A phenylalanine on one strand of the target, an HAD-IA family hydrolase from Enterobacterales, lay at the heart of this site. Several residues near the end of a 71-residue minibinder met its ring or its backbone, while the binder's first strand and two helices covered other parts of the surface.

Target sequence: PYFFTTECVNEIKVLAMENLRHVKAIPGAIDFIKKIPSDRYAIVTSGAKKISMQSVVNAGLPVPDYMISAEDVTHGKPDPEPYLKAARMLGVNPDECLVFEDAESGIRSAQSAGMQVIVINHSCYSHVDNTLIQLPDYRNMTVTMGNKLIELNW

Starting binder: MTIRLYLLDPEERRRRLAELARAMAEAGVEDDAAWYLEYYRRQRRERERRRRRGEEGEEPPISVVILSSLF

Predicted starting complex, target first:
């Protein structure tokens, strides 16, 4: 094995941040998330907080009030912990949460937490639970705001 | 297809958080996902019992969104 010098670690950080410039939101995601009140959603990511937040900014997404990142959990996906912490932070029961996921481990994590899952299958892979609603992206998702009601239609 | 998010009253959300915090303190836990999952399951069972006795309305619907698929 070899050891990273301070200069080597700094160079890796610079290269990682440069690659984040190319992050793009899934089609329709920006419009969708902007219509959800900031206190009614959280972002859950397996990535480090700083890198994930920079990705959010670079993709043009609004900065979330609530994020669960790698640093916030002991056991990541497929363990239900990340989603349970998000529900706790939002002040709701797990069965009141709707999750948008695109990865097998995340789907299992959310289901283990007792949450309803919609799969975003942007890559169109076929190994996904057929009982789950699947969308290719957010483009056909409409959000309608009421006084105490938000309708999601697709 | 349609999903409706019903905006939970902020006071009810605060009450639920306080109730959870008290239950955690009584159990001597701080950060235990397995305990929290079982706590939630008990709350759900009690809610179902109240509904069967006619003391509770319809099941609470979806109220929040959690996003893991954005990029």
């Amino acid at each position: 094995p070899y050891f990273f010098t301070t200069e080597c670690v700094n160079e890796i950080k610079v290269l990682a941040m440069e690659n984040l410039r190319h992050v793009k939101a899934i089609p329709g995601a920006i419009d969708f998330i902007k219509k959800i009140p900031s206190d009614r959603y959280a972002i859950v990511t397996s990535g480090a907080k700083k890198i994930s937040m920079q990705s959010v900014v670079n993709a043009g997404l609004p900065v979330p009030d609530y994020m669960i990142s790698a640093e916030d959990v002991t056991h990541g996906k497929p363990d239900p912990e990340p989603y349970l912490k998000a529900a706790r932070m939002l002040g709701v029961n797990p069965d009141e949460c709707l999750v948008f996921e695109d990865a097998e481990s995340g789907i299992r994590s959310a289901q283990s937490a007792g949450m309803q899952v919609i799969v975003i299958n942007h890559s169109c892979y076929s190994h996904v639970d057929n009982t789950l609603i699947q969308l290719p992206d957010y483009r056909n998702m409409t959000v309608t705001m009421g006084n105490k009601l938000i309708e999601l239609n697709w | 297809m349609t999903i409706r998010l019903y905006l939970l009253d902020p006071e009810e959300r605060r009450r639920r958080l306080a109730e959870l915090a008290r239950a955690m303190a009584e159990a001597g836990v701080e950060d235990d996902a397995a305990w929290y999952l079982e706590y939630y399951r008990r709350q759900r069972r009690e809610r179902e019992r109240r509904r069967r006795r006619g003391e509770e309305g319809e099941e609470p619907p979806i109220s929040v969104v959690i996003l893991s698929s954005l990029f």

Nothing here was measured: the complexes were predicted, and each effect on binding was inferred from how the modelled interface scored. Every step was made on, and compared with, the best design so far. Edited residues belong to the binder, and their contact partners to the target.

## Step 1: Leu5Val/Phe71Tyr

Leu5, in the binder's first strand, paired with the backbone of Ile150 and touched Leu152. The terminal Phe71 lay against Val23, Ser55, Val56, Ala59 and Leu61. The score was essentially unchanged, and the starting design stayed. Val5 added packing with Ile150, while Tyr71 kept only Val23 and Ser55, so a gain may have offset a loss.

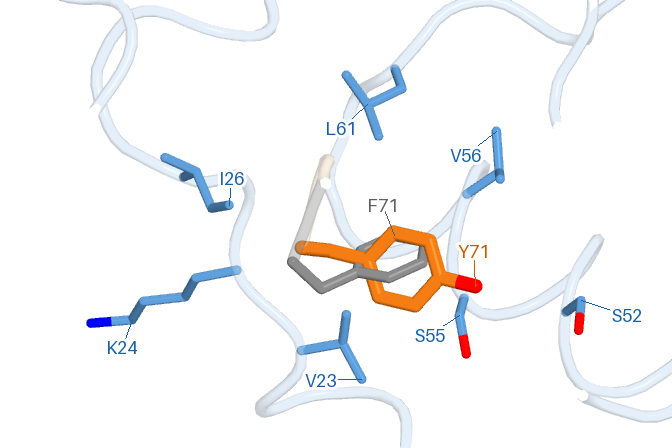
Phe71Tyr near target Val23, Ser55, Val56 and Leu61, with the old side chain gray, the new one orange and target residues blue. The close-ups each come from a single predicted structure, whose polar contacts are dashed; only those that persist from model to model count as bonds in the text.

## Step 2: Tyr40Trp/Pro60Asp/Leu67Phe

Tyr40 rested on Asn93 and Pro94, and Pro60 on Glu96. Leu67, in the second strand, sat among Phe32, Ile33, Tyr41 and Phe100. Predicted binding held level, and the edits were dropped. Trp40 kept the same partners, Asp60 approached the like-charged Asp95, and Phe67 also reached Ile36 and Tyr138. That hydrophobic pocket apparently had room for a ring.

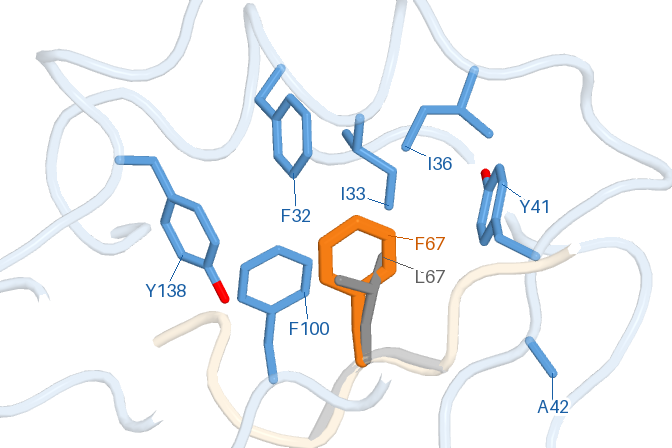
Leu67Phe among target Phe32, Ile33, Ile36, Tyr41, Phe100 and Tyr138.

## Step 3: Met1Gln/Ser63Asp

Met1 touched Ile133 and Trp154, and Ser63 made a backbone hydrogen bond with Glu96. This variant scored about the same as the start and was not kept. Gln1 lost Ile133 but held Trp154. Asp63 added contact with Val92 and a salt bridge to Arg40, which suggested that a small acid suited this spot.

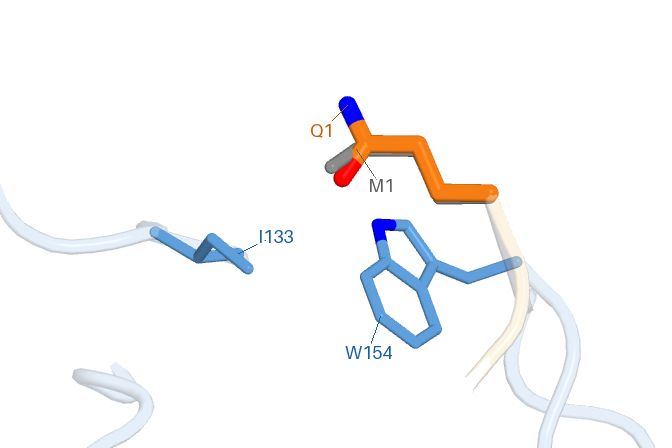
Met1Gln beside target Ile133 and Trp154.

## Step 4: Ile3Val/Leu67Phe/Phe71Ile

Ile3 lay against Leu98 and Trp154, Leu67 in the pocket by Phe100, and Phe71 on the patch around Val56. The score again showed no real difference, so the start remained. Val3 lost Leu98, Ile71 lost Val23 and Val56, and Phe67 gained Ile36 and Tyr138 as before. Fuller packing at one site may have balanced thinner packing elsewhere.

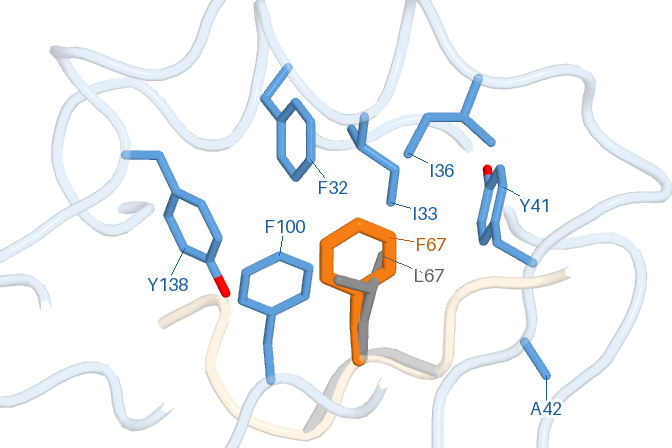
Leu67Phe with target Phe32, Ile36, Phe100 and Tyr138.

## Step 5: Met1Tyr/Arg13Asn/Glu30Tyr

Met1 contacted Ile133 and Trp154, and Glu30 only grazed Arg88. Arg13, in the first helix, formed a salt bridge with Asp39 and hydrogen bonds to the backbones of Asp39 and Leu90. The edits were predicted to weaken binding and were discarded. Tyr1 lost Ile133, Tyr30 found no stable partner, and the short, neutral Asn13 hardly reached the target. Losing the arginine's bonds was a plausible cause, though it was not tested alone.

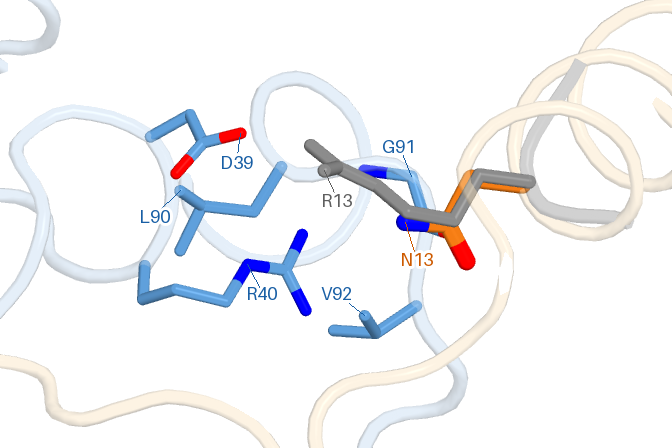
Arg13Asn near target Asp39, Arg40, Leu90, Gly91 and Val92.

## Step 6: Ser68Thr/Leu70Tyr

Ser68 hydrogen-bonded to Lys77, Tyr83, Glu101 and the backbone of Val44, while Leu70 touched Ile43 and Leu61. By the score this was a draw, and neither edit was retained. Thr68 gave up the bonds to Tyr83 and Glu101, perhaps because its methyl group crowded the polar site. Tyr70 added Val56, but binder Phe71 slipped off Leu61.

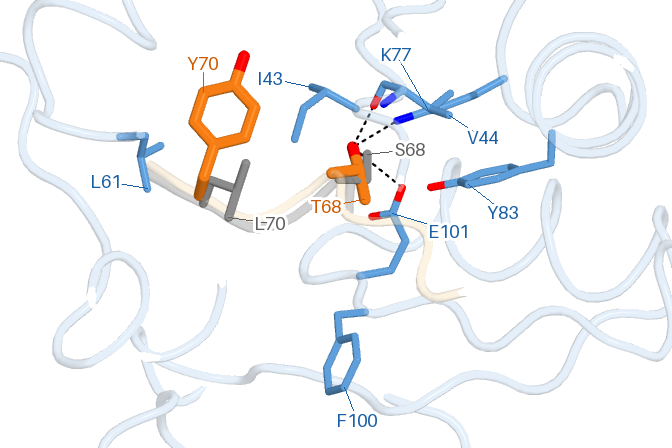
Ser68Thr and Leu70Tyr with target Ile43, Leu61, Lys77, Tyr83 and Glu101.

## Step 7: Asp31Gln/Pro61Thr

Asp31 formed a salt bridge with Lys85 but also sat near the like-charged Glu81. Pro61 just brushed Glu96. The pair was superior by the score and became the best design so far. Gln31 hydrogen-bonded to Lys85 without the repulsion, while Thr61 stayed marginal and binder Pro60 gained contact with Asp95. Charge relief or a changed loop shape could each have contributed.

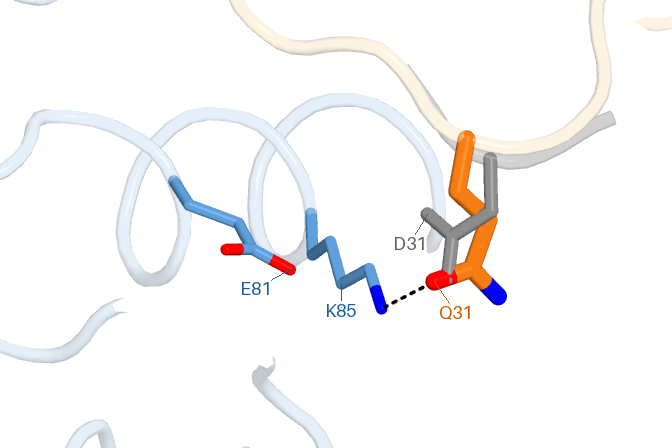
Asp31Gln beside target Glu81 and Lys85.

## Step 8: Leu8Phe/Phe71Val

Leu8 made a backbone hydrogen bond to Arg40, and Phe71 covered the patch from Val23 to Leu61. Binding was predicted to weaken, so both edits were rejected. Phe8 leaned on Arg40 and Val92, and binder Arg13 lost its bonds to Asp39. Val71 kept only Val23, less than tyrosine or isoleucine had held. Either disturbance could have been responsible.

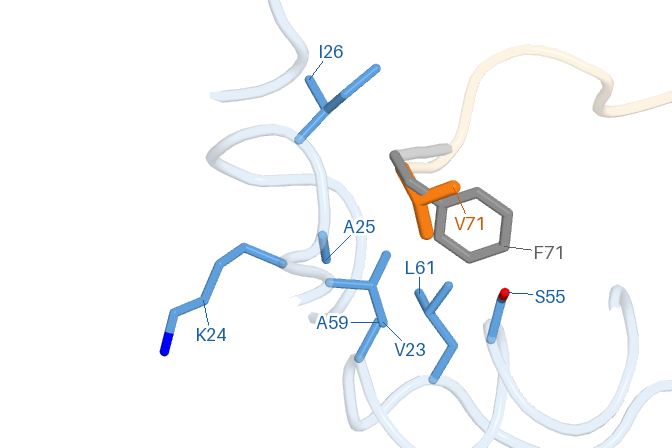
Phe71Val near target Val23, Ser55, Ala59 and Leu61.

## Step 9: Met1Pro

In the best design so far, Met1 touched Trp154 and paired with its backbone. This single edit was predicted to strengthen binding and was carried forward. Pro1 kept the same contacts, and binder Thr2 gained Glu151, as it had in level steps too. The contacts therefore did not explain the gain, although a rigid ring may have steadied the strand's end.

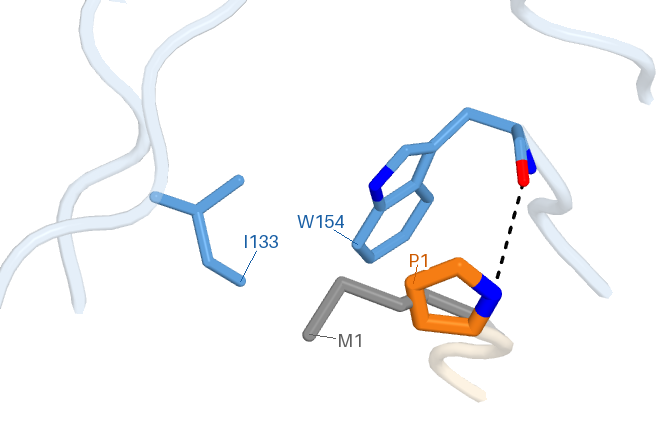
Met1Pro with target Ile133 and Trp154.

## Step 10: Ile62Gln/Leu67Ala

Ile62 lay against Glu96 and Leu98, and Leu67 against Ile33, Tyr41 and Phe100. The result was inferior by the score and was set aside. Gln62 kept its neighbours and added a hydrogen bond to Gln116. Ala67 lost its packing and its backbone bond to Val44, and binder Ser68 lost its bonds to Lys77 and Glu101. An emptied pocket may have loosened the strand, but the two edits could not be separated here.

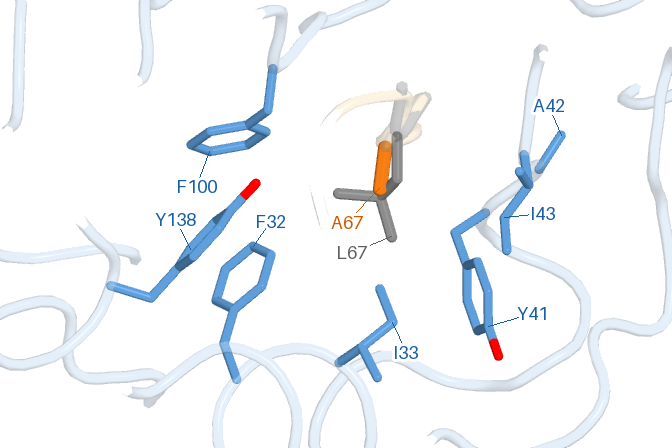
Leu67Ala among target Phe32, Ile33, Tyr41 and Phe100.

## Step 11: Pro60Leu

Pro60 now made only glancing contact with Asp95. Leucine there was predicted to weaken binding, and the proline stayed. Leu60 pressed against Asp95, and binder Arg44 gained a salt bridge to that residue. A greasy side chain beside a carboxylate may have been unfavourable, which would fit the tolerance of aspartate in step 2.

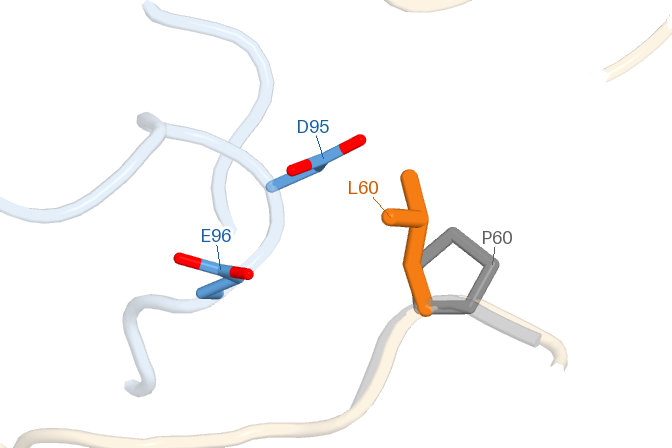
Pro60Leu beside target Asp95 and Glu96.

## Step 12: Tyr6Asp/Tyr40Phe/Ile62Gln

Tyr6 skimmed Lys148 and Leu149, Tyr40 rested on Asn93 and Pro94, and Ile62 touched Glu96 and Leu98. This combination proved far inferior by the score and was abandoned. Asp6 remained at the fringe, Phe40 added Leu84, and Gln62 again bonded to Gln116. These modest shifts did not account for so large a drop.

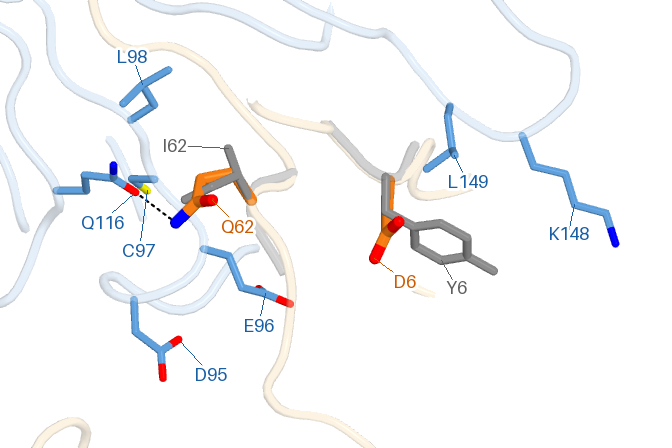
Ile62Gln and Tyr6Asp with target Glu96, Leu98, Gln116, Lys148 and Leu149.

## Step 13: Pro1Ala/Val64Ser

Pro1 sat against Trp154, and Val64 was surrounded by Arg40, Leu90, Val92 and Cys97. Predicted binding weakened, and both original residues were retained. Ala1 kept the proline's contacts. Ser64 preserved the backbone pairing but touched only Val92 of that group. A small polar side chain probably filled the largely hydrophobic niche poorly, though removing the proline may also have mattered.

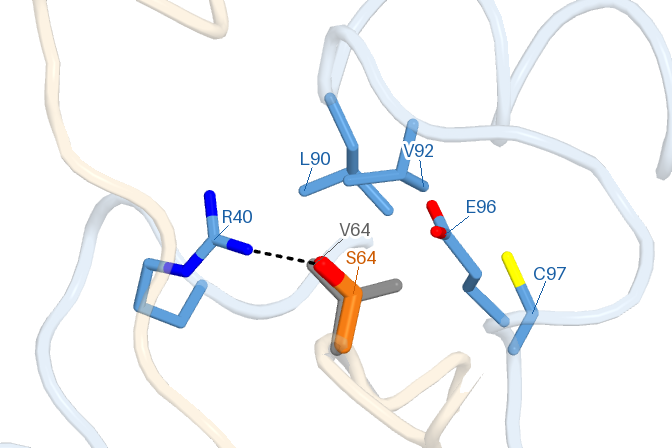
Val64Ser among target Arg40, Leu90, Val92 and Cys97.

## Step 14: Ile62Gln

Ile62, lying against Glu96 and Leu98, was now changed alone. The variant was inferior by the score and was not adopted. Gln62 kept both partners and bonded to Gln116, while binder Phe71 lost Ala59. A branched hydrophobe beside Leu98 seemed to be worth more than the added hydrogen bond. This edit may also have contributed to the losses in steps 10 and 12.

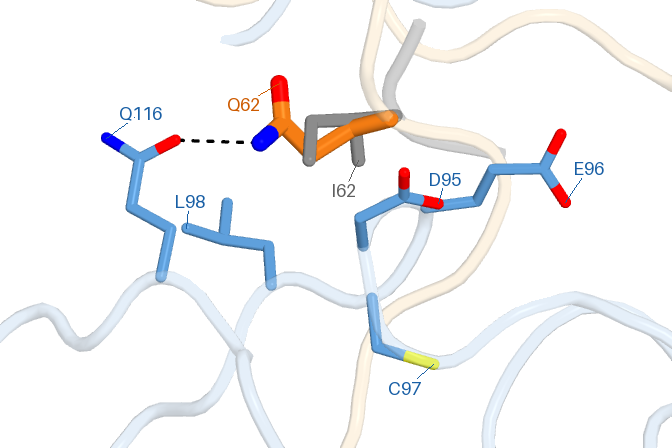
Ile62Gln near target Glu96, Leu98 and Gln116.

## Step 15: Leu7Pro/Tyr40Phe/Val65Leu

Leu7 touched Arg40, Lys148 and Ile150 and paired with the backbone of Lys148. Tyr40 rested on Asn93 and Pro94, and the side chain of Val65 reached only Phe100. Together the edits were predicted to strengthen binding, giving a new best design so far. Pro7 kept just its packing with Lys148, Phe40 added Leu84, and Leu65 extended to Phe32, Ile36 and Leu98. Better filling of that hydrophobic space was a likely contributor, but no edit was isolated.

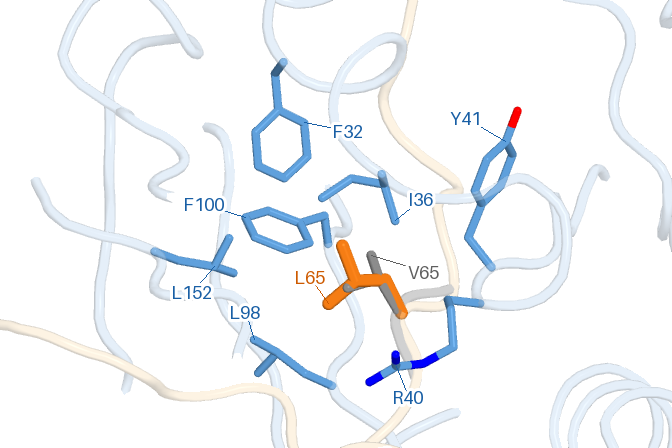
Val65Leu among target Phe32, Ile36, Leu98 and Phe100.

## Step 16: Ser63Leu

Ser63 made hydrogen bonds through its backbone to Arg40 and Glu96. With leucine, the design was far inferior by the score, so the serine was kept. Leu63 held both bonds and added packing with Val92 and Glu96, while binder Ile62 lost Cys97. Since aspartate had been tolerated in step 3, the trouble was probably a bulky hydrophobe between charged residues.

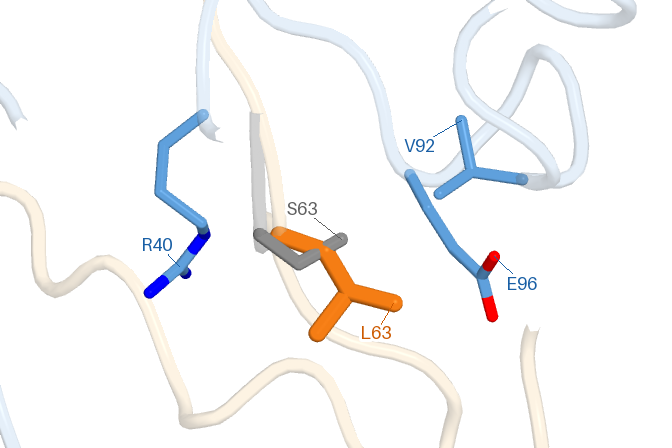
Ser63Leu with target Arg40, Val92 and Glu96.

## Step 17: Ile62Gln

Ile62 by now touched Cys97 as well as Glu96 and Leu98. Glutamine was once more predicted to weaken binding and was rejected. It bonded to Gln116 but lost Cys97, supporting the inference that this position preferred hydrophobic packing.

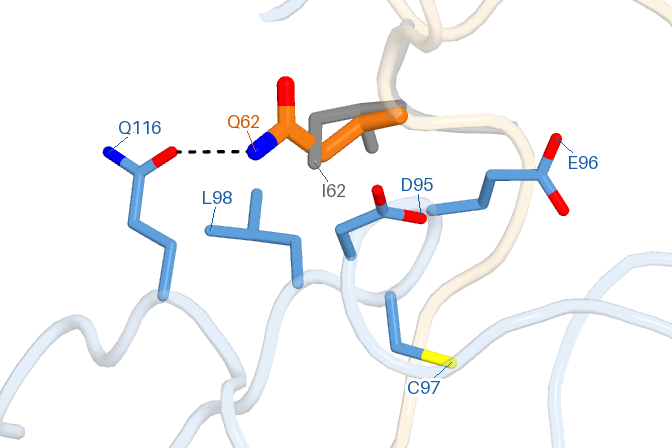
Ile62Gln beside target Glu96, Cys97, Leu98 and Gln116.

## The best design and what the target wants

The best design came from step 15 and carried Met1Pro/Leu7Pro/Asp31Gln/Tyr40Phe/Pro61Thr/Val65Leu. It was far superior to the start by the score, and its interface was predicted with confidence.

Final binder: PTIRLYPLDPEERRRRLAELARAMAEAGVEQDAAWYLEYFRRQRRERERRRRRGEEGEEPTISVLILSSLF

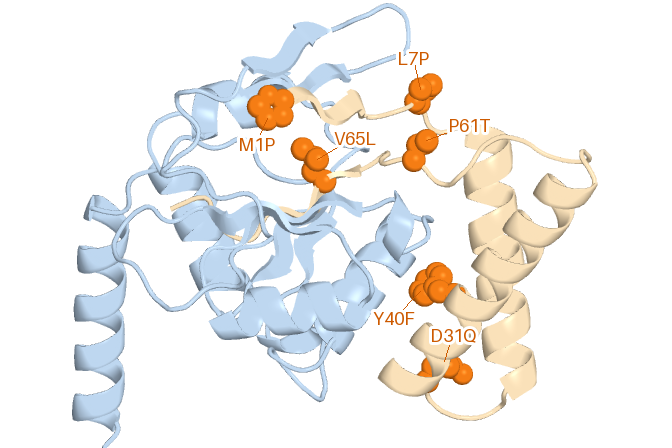
The final complex, with the target pale blue, the binder pale orange and side chains that differ from the start as orange spheres.

The predictions favored a binder whose strands paired with the target's backbone: residues 1 to 5 along target Ile150 to Trp154, and residues 63 to 69 between target Arg40 to Val44 and Glu96 to Phe100. Hydrophobic side chains at binder positions 62 and 64 to 67 carried the core, with leucine at 65 and leucine or phenylalanine at 67 meeting target Phe100. Proline was favored at position 1, and a large side chain at 71 covered the terminal patch.

The best model's polar anchors were binder Ser68 and Ser69 by target Glu101 and Asp102, and binder Arg13 reaching the backbones of target Asp39 and Leu90. A neutral residue at 31 and phenylalanine at 40 belonged to favored combinations, without being proven individually.

The clearest things to avoid, by these predictions, were leucine at binder positions 60 and 63 and glutamine at 62, each of which added a contact yet scored worse. Shrinking positions 13, 64, 67 or 71 to much smaller side chains also looked risky, though that evidence came only from combined edits.